The target is the bacterial urease accessory protein UreE.

Target sequence: MEKCYLIIDKIDKNKISDSISLSYEERFLRRKKLTSDNGLEFLVNLAETKSLSQNQAFKLDNDELIIIKLKKEKLLEITGENLMQLIWHIGNRHIPCEIKKNKIFIQNDKVIENMIKKLGGKIKLVEQTFTPEGGAYGIGRTHSHKH

Starting minibinder sequence: NAMYDRIIAFFDDLIGEVERVARETSSSAVRDELRLFASRLKREKRVFGYMYDPEDESPEDERLLTRELRGLLEEYQREFGPIAARLFALAAAN

In silico complex, binder last:
Amino acid sequence: MEKCYLIIDKIDKNKISDSISLSYEERFLRRKKLTSDNGLEFLVNLAETKSLSQNQAFKLDNDELIIIKLKKEKLLEITGENLMQLIWHIGNRHIPCEIKKNKIFIQNDKVIENMIKKLGGKIKLVEQTFTPEGGAYGIGRTHSHKH
Amino acid sequence: NAMYDRIIAFFDDLIGEVERVARETSSSAVRDELRLFASRLKREKRVFGYMYDPEDESPEDERLLTRELRGLLEEYQREFGPIAARLFALAAAN
Repeated sequence: MEKCYLIIDKIDKNKISDSISLSYEERFLRRKKLTSDNGLEFLVNLAETKSLSQNQAFKLDNDELIIIKLKKEKLLEITGENLMQLIWHIGNRHIPCEIKKNKIFIQNDKVIENMIKKLGGKIKLVEQTFTPEGGAYGIGRTHSHKH
Repeated sequence: NAMYDRIIAFFDDLIGEVERVARETSSSAVRDELRLFASRLKREKRVFGYMYDPEDESPEDERLLTRELRGLLEEYQREFGPIAARLFALAAAN
């Protein structure tokens, strides 16, 4: 079984042999057996937990690269006249959210959906990739974004 | 792995207690906030489950999992104040 000890950011396109599609929660990894989109099993074994992103790749011991793609997942699309107030309530509770000009996306969660509706938000179920806000206003554990 | 099992049990015990208190409270506002917290704990448990192999028993993993448990406890300790403040504010409004 192939092994991966390293995530790389600078990708030699000539070494890309495969891809793997990961949801938001599946992008927090330290040690786990994964199956690529083409069915290759490989063991990820990182020195510390990493938060993975689309422009990174798993570097296998044979120098082949498995590029990380984002998986479509069920999200709630939130719209409404008081969107800025909704964003504040979402952020105050550490809920992962993706912010666009006139809409917000969060993970499909019935409890959070009910809060949003009580606050006057309009909900639509969608299936798309999820890239929530990061950094000081983002989500995740204290070491999830460290290099 | 015994430490992995301890961390899973920590999440399950805390989620269970939060959900029990949510069922027992007479305040719908307090119940809603407790259910939001339980939802957060469930999400964090899922993320933990993706990060670690339950079958790995190496001494390195024991040290890493011990550090992870300490970090989780410190994180929730830092978050307890804001959560309690929201609950007190809701109780005072009712």

However plausible they look, the structures and binding effects described here are computed predictions, and none has been measured.

## Step 1: positions 39 and 64

With binder mutations Ser39 to Lys and Leu64 to Tyr, predicted binding comes out far weaker than for the starting design, the initial baseline. Ser39, in helix 2, hydrogen-bonds to target Asp109, and Leu64, in helix 3, rests against target Arg30. The variant cannot be placed reliably on UreE. Either larger side chain may crowd its site.

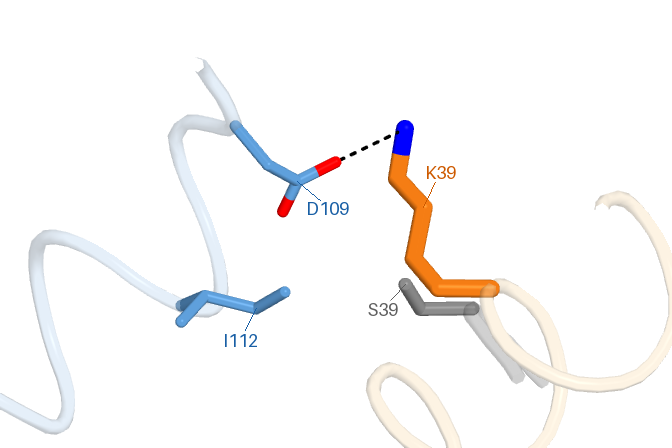
Ser39 to Lys beside target Asp109 and Ile112, with the old side chain gray, the new one orange and target residues blue. Only one of the repeated predictions is pictured each time, with dashes for its possible hydrogen bonds; only those that persist from model to model count as bonds in the text.

## Step 2: positions 39 and 46

If Ser39 to Phe and Arg46 to Met are introduced, the predicted verdict is impaired binding. No dependable complex emerges. Phenylalanine cannot keep serine's hydrogen bond to target Asp109, nor methionine the salt bridge from Arg46 to target Glu25. Leaving either carboxylate without its helix 2 partner could explain the loss.

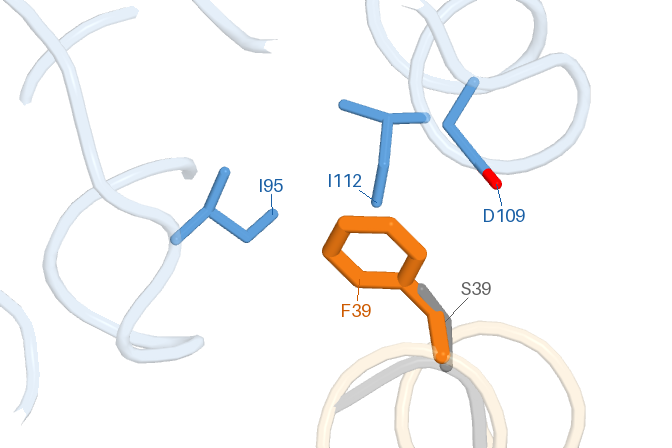
Ser39 to Phe near target Ile95, Asp109 and Ile112.

## Step 3: positions 40 and 47

The mutant combining Arg40 to Lys and Val47 to His is predicted to be roughly affinity-neutral, and the baseline stays. In helix 2, Arg40 leans on target His94, whereas Lys40 finds no lasting partner. His47 keeps valine's contact with target Phe28 but not with Glu25. Binder Glu79 also leaves target His94, and binder Met51 leaves target Arg141, suggesting that these contacts contribute little.

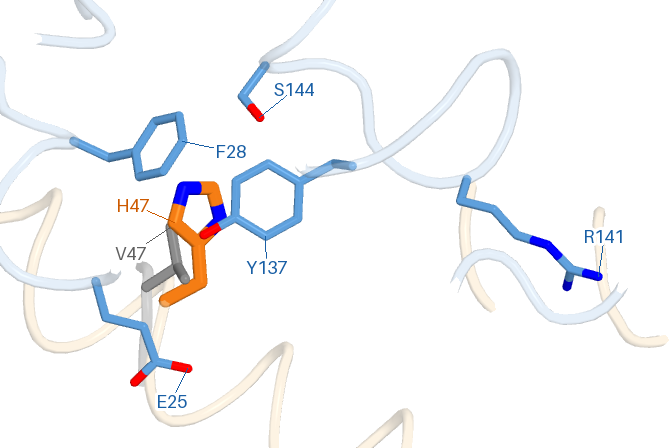
Val47 to His among target Glu25, Phe28, Tyr137 and Arg141.

## Step 4: position 32

With Asp32 to Tyr, modelled binding goes up, and the variant becomes the baseline. The aspartate, in helix 2, forms a salt bridge with target Lys118; tyrosine instead lies against Met115 and Lys118, whose long side chains offer nonpolar surface. The binder also shifts, bringing its Ser39 against target Val111 and its Asp53 into a salt bridge with target Lys32, while its Asp61 loses one with target Arg30. The gain may owe as much to this repositioning as to the ring.

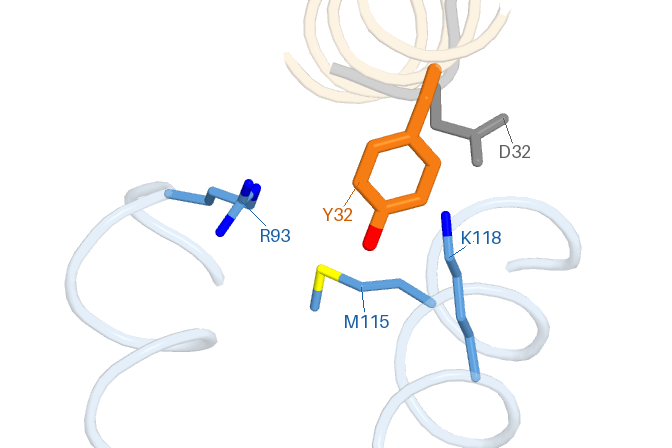
Asp32 to Tyr beside target Arg93, Met115 and Lys118.

## Step 5: position 57

For Glu57 to Gln, computed binding deteriorates relative to the baseline. This loop glutamate pairs with target Lys3 and sits against Leu43. Glutamine loses the salt bridge and only grazes Leu43, while binder Ser39 leaves target Val111. Since the two side chains are nearly the same size, charge probably makes the difference.

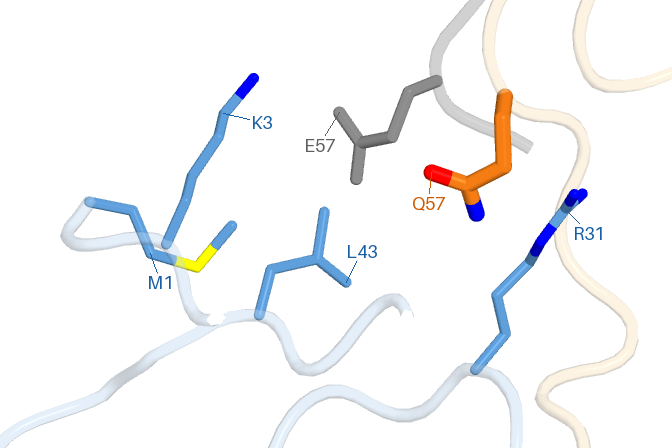
Glu57 to Gln near target Lys3, Arg31 and Leu43.

## Step 6: position 43

The Arg43 to Phe variant's predicted affinity decreases sharply. From helix 2, arginine donates a hydrogen bond to the backbone of target His94 and lies along Ile95 and Pro96. With phenylalanine, the binding mode is uncertain. A rigid ring may fit this target loop less readily than a flexible, charged chain.

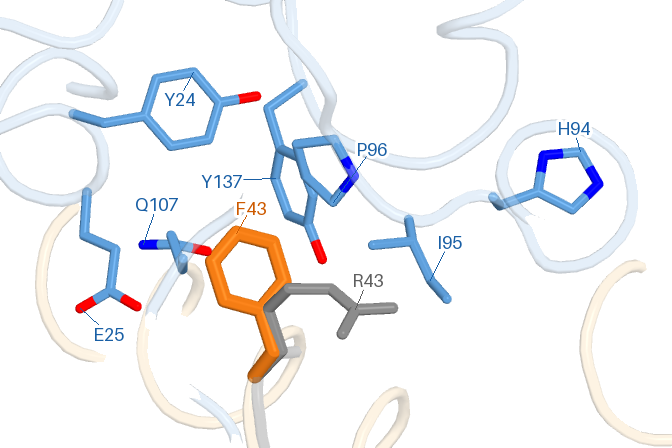
Arg43 to Phe near target His94, Ile95 and Pro96.

## Step 7: positions 44 and 51

With Glu44 to Leu and Met51 to Val, binding is expected to be much weaker than the baseline's, and no trustworthy complex is obtained. Glu44 only brushes target Thr142 and His143. Met51, at the end of helix 2, nestles against target Phe28 and Thr49, and its backbone hydrogen-bonds to those of Arg30 and Arg31. A short, branched valine could disturb this arrangement, although Leu44 may share the blame.

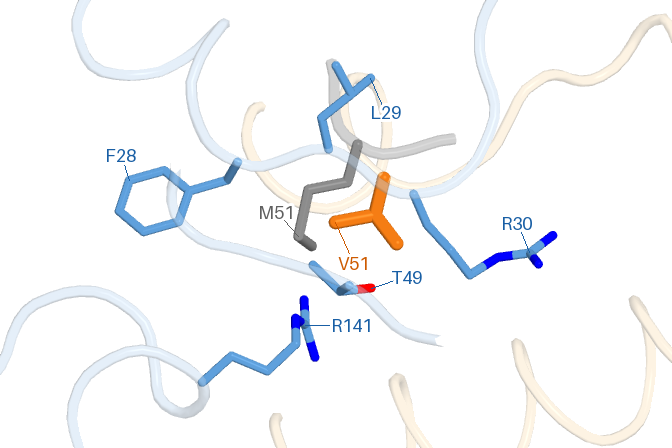
Met51 to Val among target Phe28, Leu29, Arg30 and Thr49.

## Step 8: position 36

If Leu36 to Asp is introduced, the forecast is severely impaired binding. Leucine reaches from helix 2 into a largely nonpolar patch formed by target Arg93, Val111, Ile112 and Met115. The variant has no well-defined placement. Burying a carboxylate here is presumably costly, even beside an arginine, and leucine's hydrophobic surface is lost too.

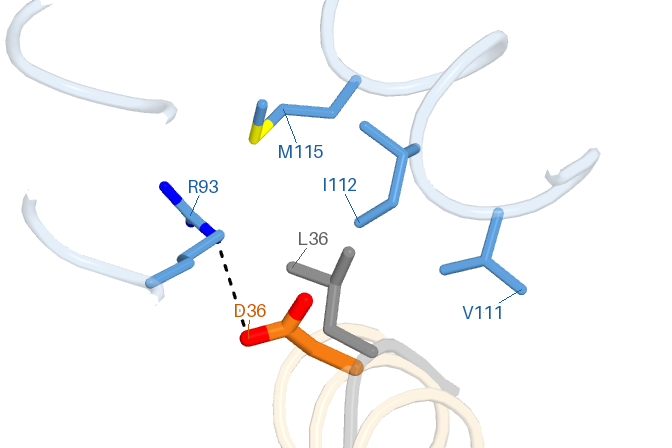
Leu36 to Asp facing target Arg93, Val111, Ile112 and Met115.

## Step 9: positions 49 and 52

The mutant carrying Gly49 to Leu and Tyr52 to Phe is predicted to be strongly affinity-reducing. In the baseline, the Gly49 backbone hydrogen-bonds to target Lys32, and loop residue Tyr52 lies against target Arg30. Neither replacement holds a persistent contact. Binder Met51 loses its backbone bond to Arg30, and binder Asp53 its salt bridge to Lys32. Although the binder's Tyr50 backbone picks up Lys32, the junction of helix 2 and the loop appears less well seated.

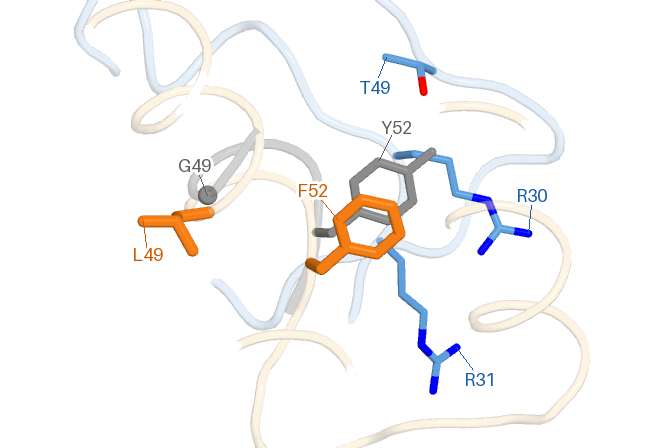
Tyr52 to Phe and Gly49 to Leu with target Arg30, Arg31 and Thr49.

## Step 10: positions 32 and 47

With Tyr32 to Ser and Val47 to Ser, predicted binding rises, and both mutations enter the baseline. Ser47 trades valine's contacts with target Glu25, Phe28 and His143 for a hydrogen bond to Arg141. Ser32 leaves target Met115 and scarcely reaches Lys118, while binder Arg43 loses its bond to target His94 and its close contact with Pro96. The new hydrogen bond may help, but the contacts do not fully explain the gain.

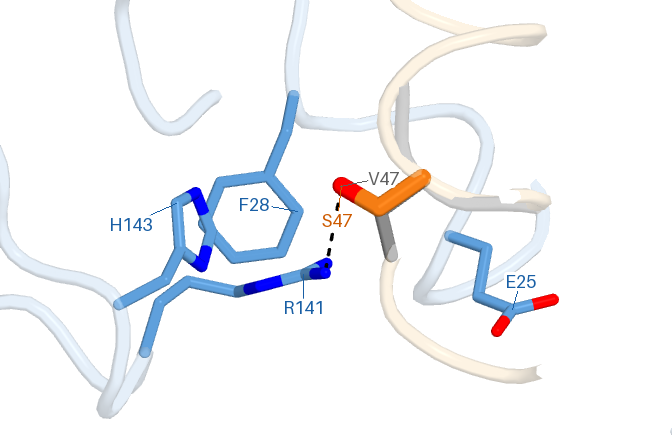
Val47 to Ser among target Glu25, Phe28, Arg141 and His143.

## Step 11: positions 50 and 56

For Tyr50 to Asn with Asp56 to Ser, modelled binding improves, and the pair is carried forward. Asn50, in helix 2, rests against target Glu25 and Glu26 as tyrosine does. Ser56, in the loop, only skims target Arg31, like the aspartate. These unchanged contacts leave the improvement unexplained.

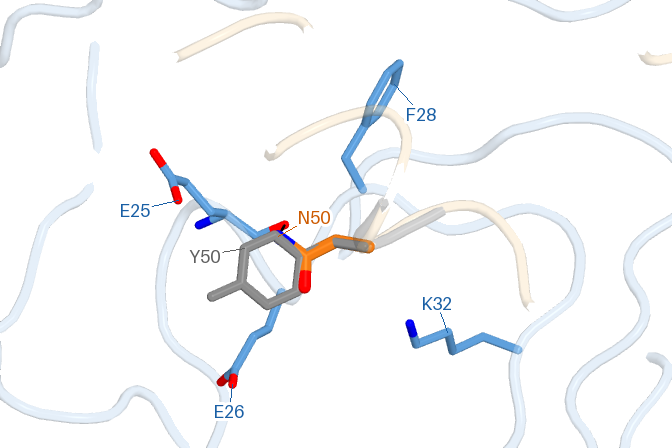
Tyr50 to Asn near target Glu25, Glu26, Phe28 and Lys32.

## Step 12: positions 46 and 61

In the variant with Arg46 to Pro and Asp61 to His, computed affinity decreases steeply, and no reliable placement is found. The original residues form salt bridges, Arg46 with target Glu25 and Asp61, in helix 3, with target Arg31. Losing either could matter, and proline may also distort helix 2.

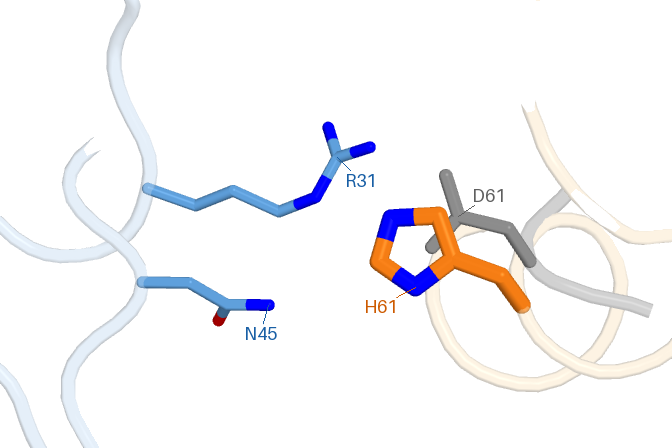
Asp61 to His, laid onto the baseline's pose, near target Arg31 and Asn45.

## Step 13: positions 32 and 43

With Ser32 to Tyr and Arg43 to Tyr, predicted binding comes out far below the baseline's. Tyr32 regains target Met115 and Lys118. Tyr43 settles against target Glu25 and Pro96, replacing arginine's light contacts across a surface that includes His94 and Asp109. Given step 6, the ring at 43 is the likelier cause, though this pair does not isolate it.

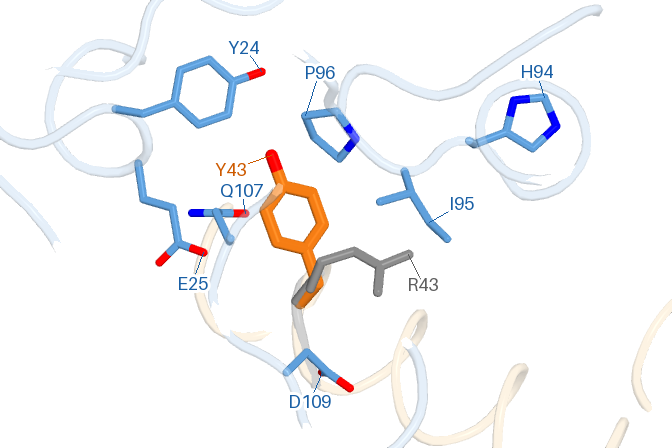
Arg43 to Tyr among target Glu25, His94, Pro96 and Asp109.

## Step 14: positions 50 and 57

If Asn50 to Tyr and Glu57 to Phe are introduced, the expected result is impaired binding. Position 50 still meets target Glu25 and Glu26, but Phe57 gives up Lys3 and Leu43. New contacts, including those of binder Phe11 and Glu44 with target Ile139, apparently fail to compensate. The lost salt bridge echoes step 5, although restoring Tyr50 may also cost something.

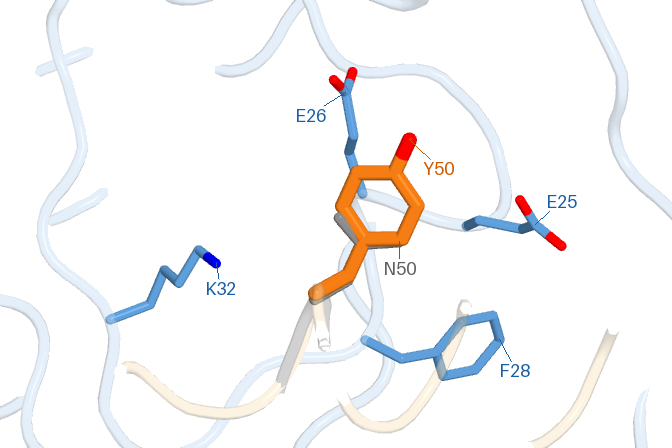
Asn50 to Tyr near target Glu25, Glu26, Phe28 and Lys32.

## Step 15: position 36

The Leu36 to Ala mutant is predicted to be strongly affinity-reducing, with no convincing bound arrangement. Alanine adds no charge and suits a helix, but is probably too short to cover target Arg93, Val111, Ile112 and Met115. Together with step 8, this points to a need for nonpolar bulk.

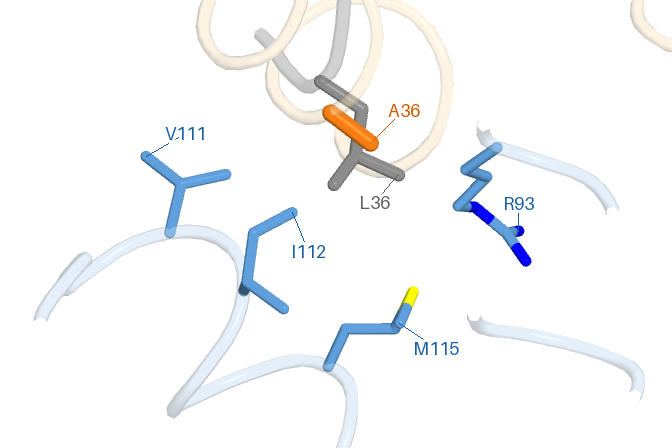
Leu36 to Ala facing target Arg93, Val111, Ile112 and Met115.

## Step 16: positions 50 and 51

With Asn50 to Tyr and Met51 to Lys, modelled binding goes down sharply. Tyr50 keeps asparagine's neighbours, target Glu25 and Glu26. Lys51 retains target Phe28 and hydrogen-bonds to Tyr137, but loses Thr49 and the backbone bonds to Arg30 and Arg31. As in step 7, replacing methionine is the suspected cause, though it is never tested alone.

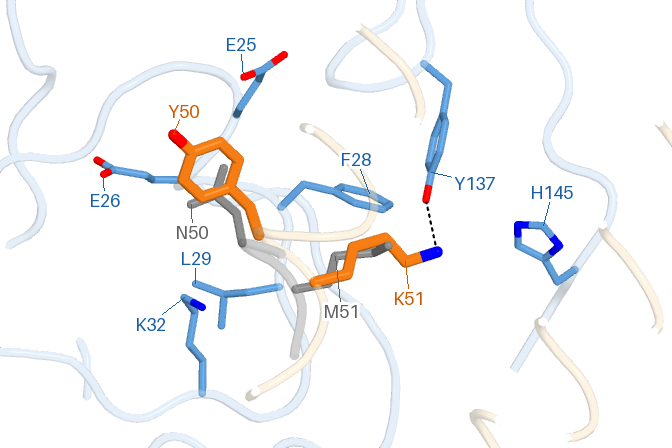
Met51 to Lys and Asn50 to Tyr with target Glu25, Glu26, Phe28 and Tyr137.

## The resulting design

The best design is the baseline set in step 11, predicted to bind far better than the start. Its net mutations are Asp32 to Ser, Val47 to Ser, Tyr50 to Asn and Asp56 to Ser.

Final sequence: NAMYDRIIAFFDDLIGEVERVARETSSSAVRSELRLFASRLKREKRSFGNMYDPESESPEDERLLTRELRGLLEEYQREFGPIAARLFALAAAN

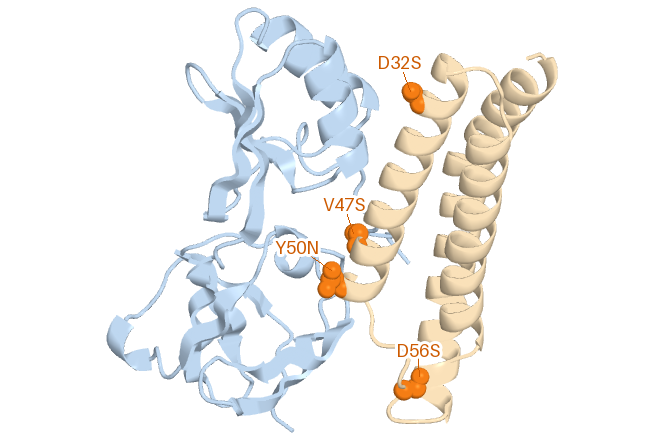
The whole final complex, with the target pale blue, the binder pale orange and side chains that differ from the start as orange spheres.

The predictions favor an interface carried by helix 2 and the following loop. Single mutations give the firmest guidance: a leucine-sized hydrophobe at binder position 36 for target Val111, Ile112 and Met115, arginine at 43 beside the target's His94 loop, and a negative charge at 57 for target Lys3.

Paired mutations suggest keeping binder Gly49, Met51 and Tyr52 against the target segment from Phe28 to Lys32, and binder Arg46 and Asp61 opposite target Glu25 and Arg31. They also favor small polar residues at binder positions 32, 39, 47, 50 and 56, without separating their contributions. The predictions discourage small or acidic residues at 36, aromatic rings at 43, neutral residues at 57 and, more tentatively, bulk at 39 or anything that unsettles the backbone pairing at 51.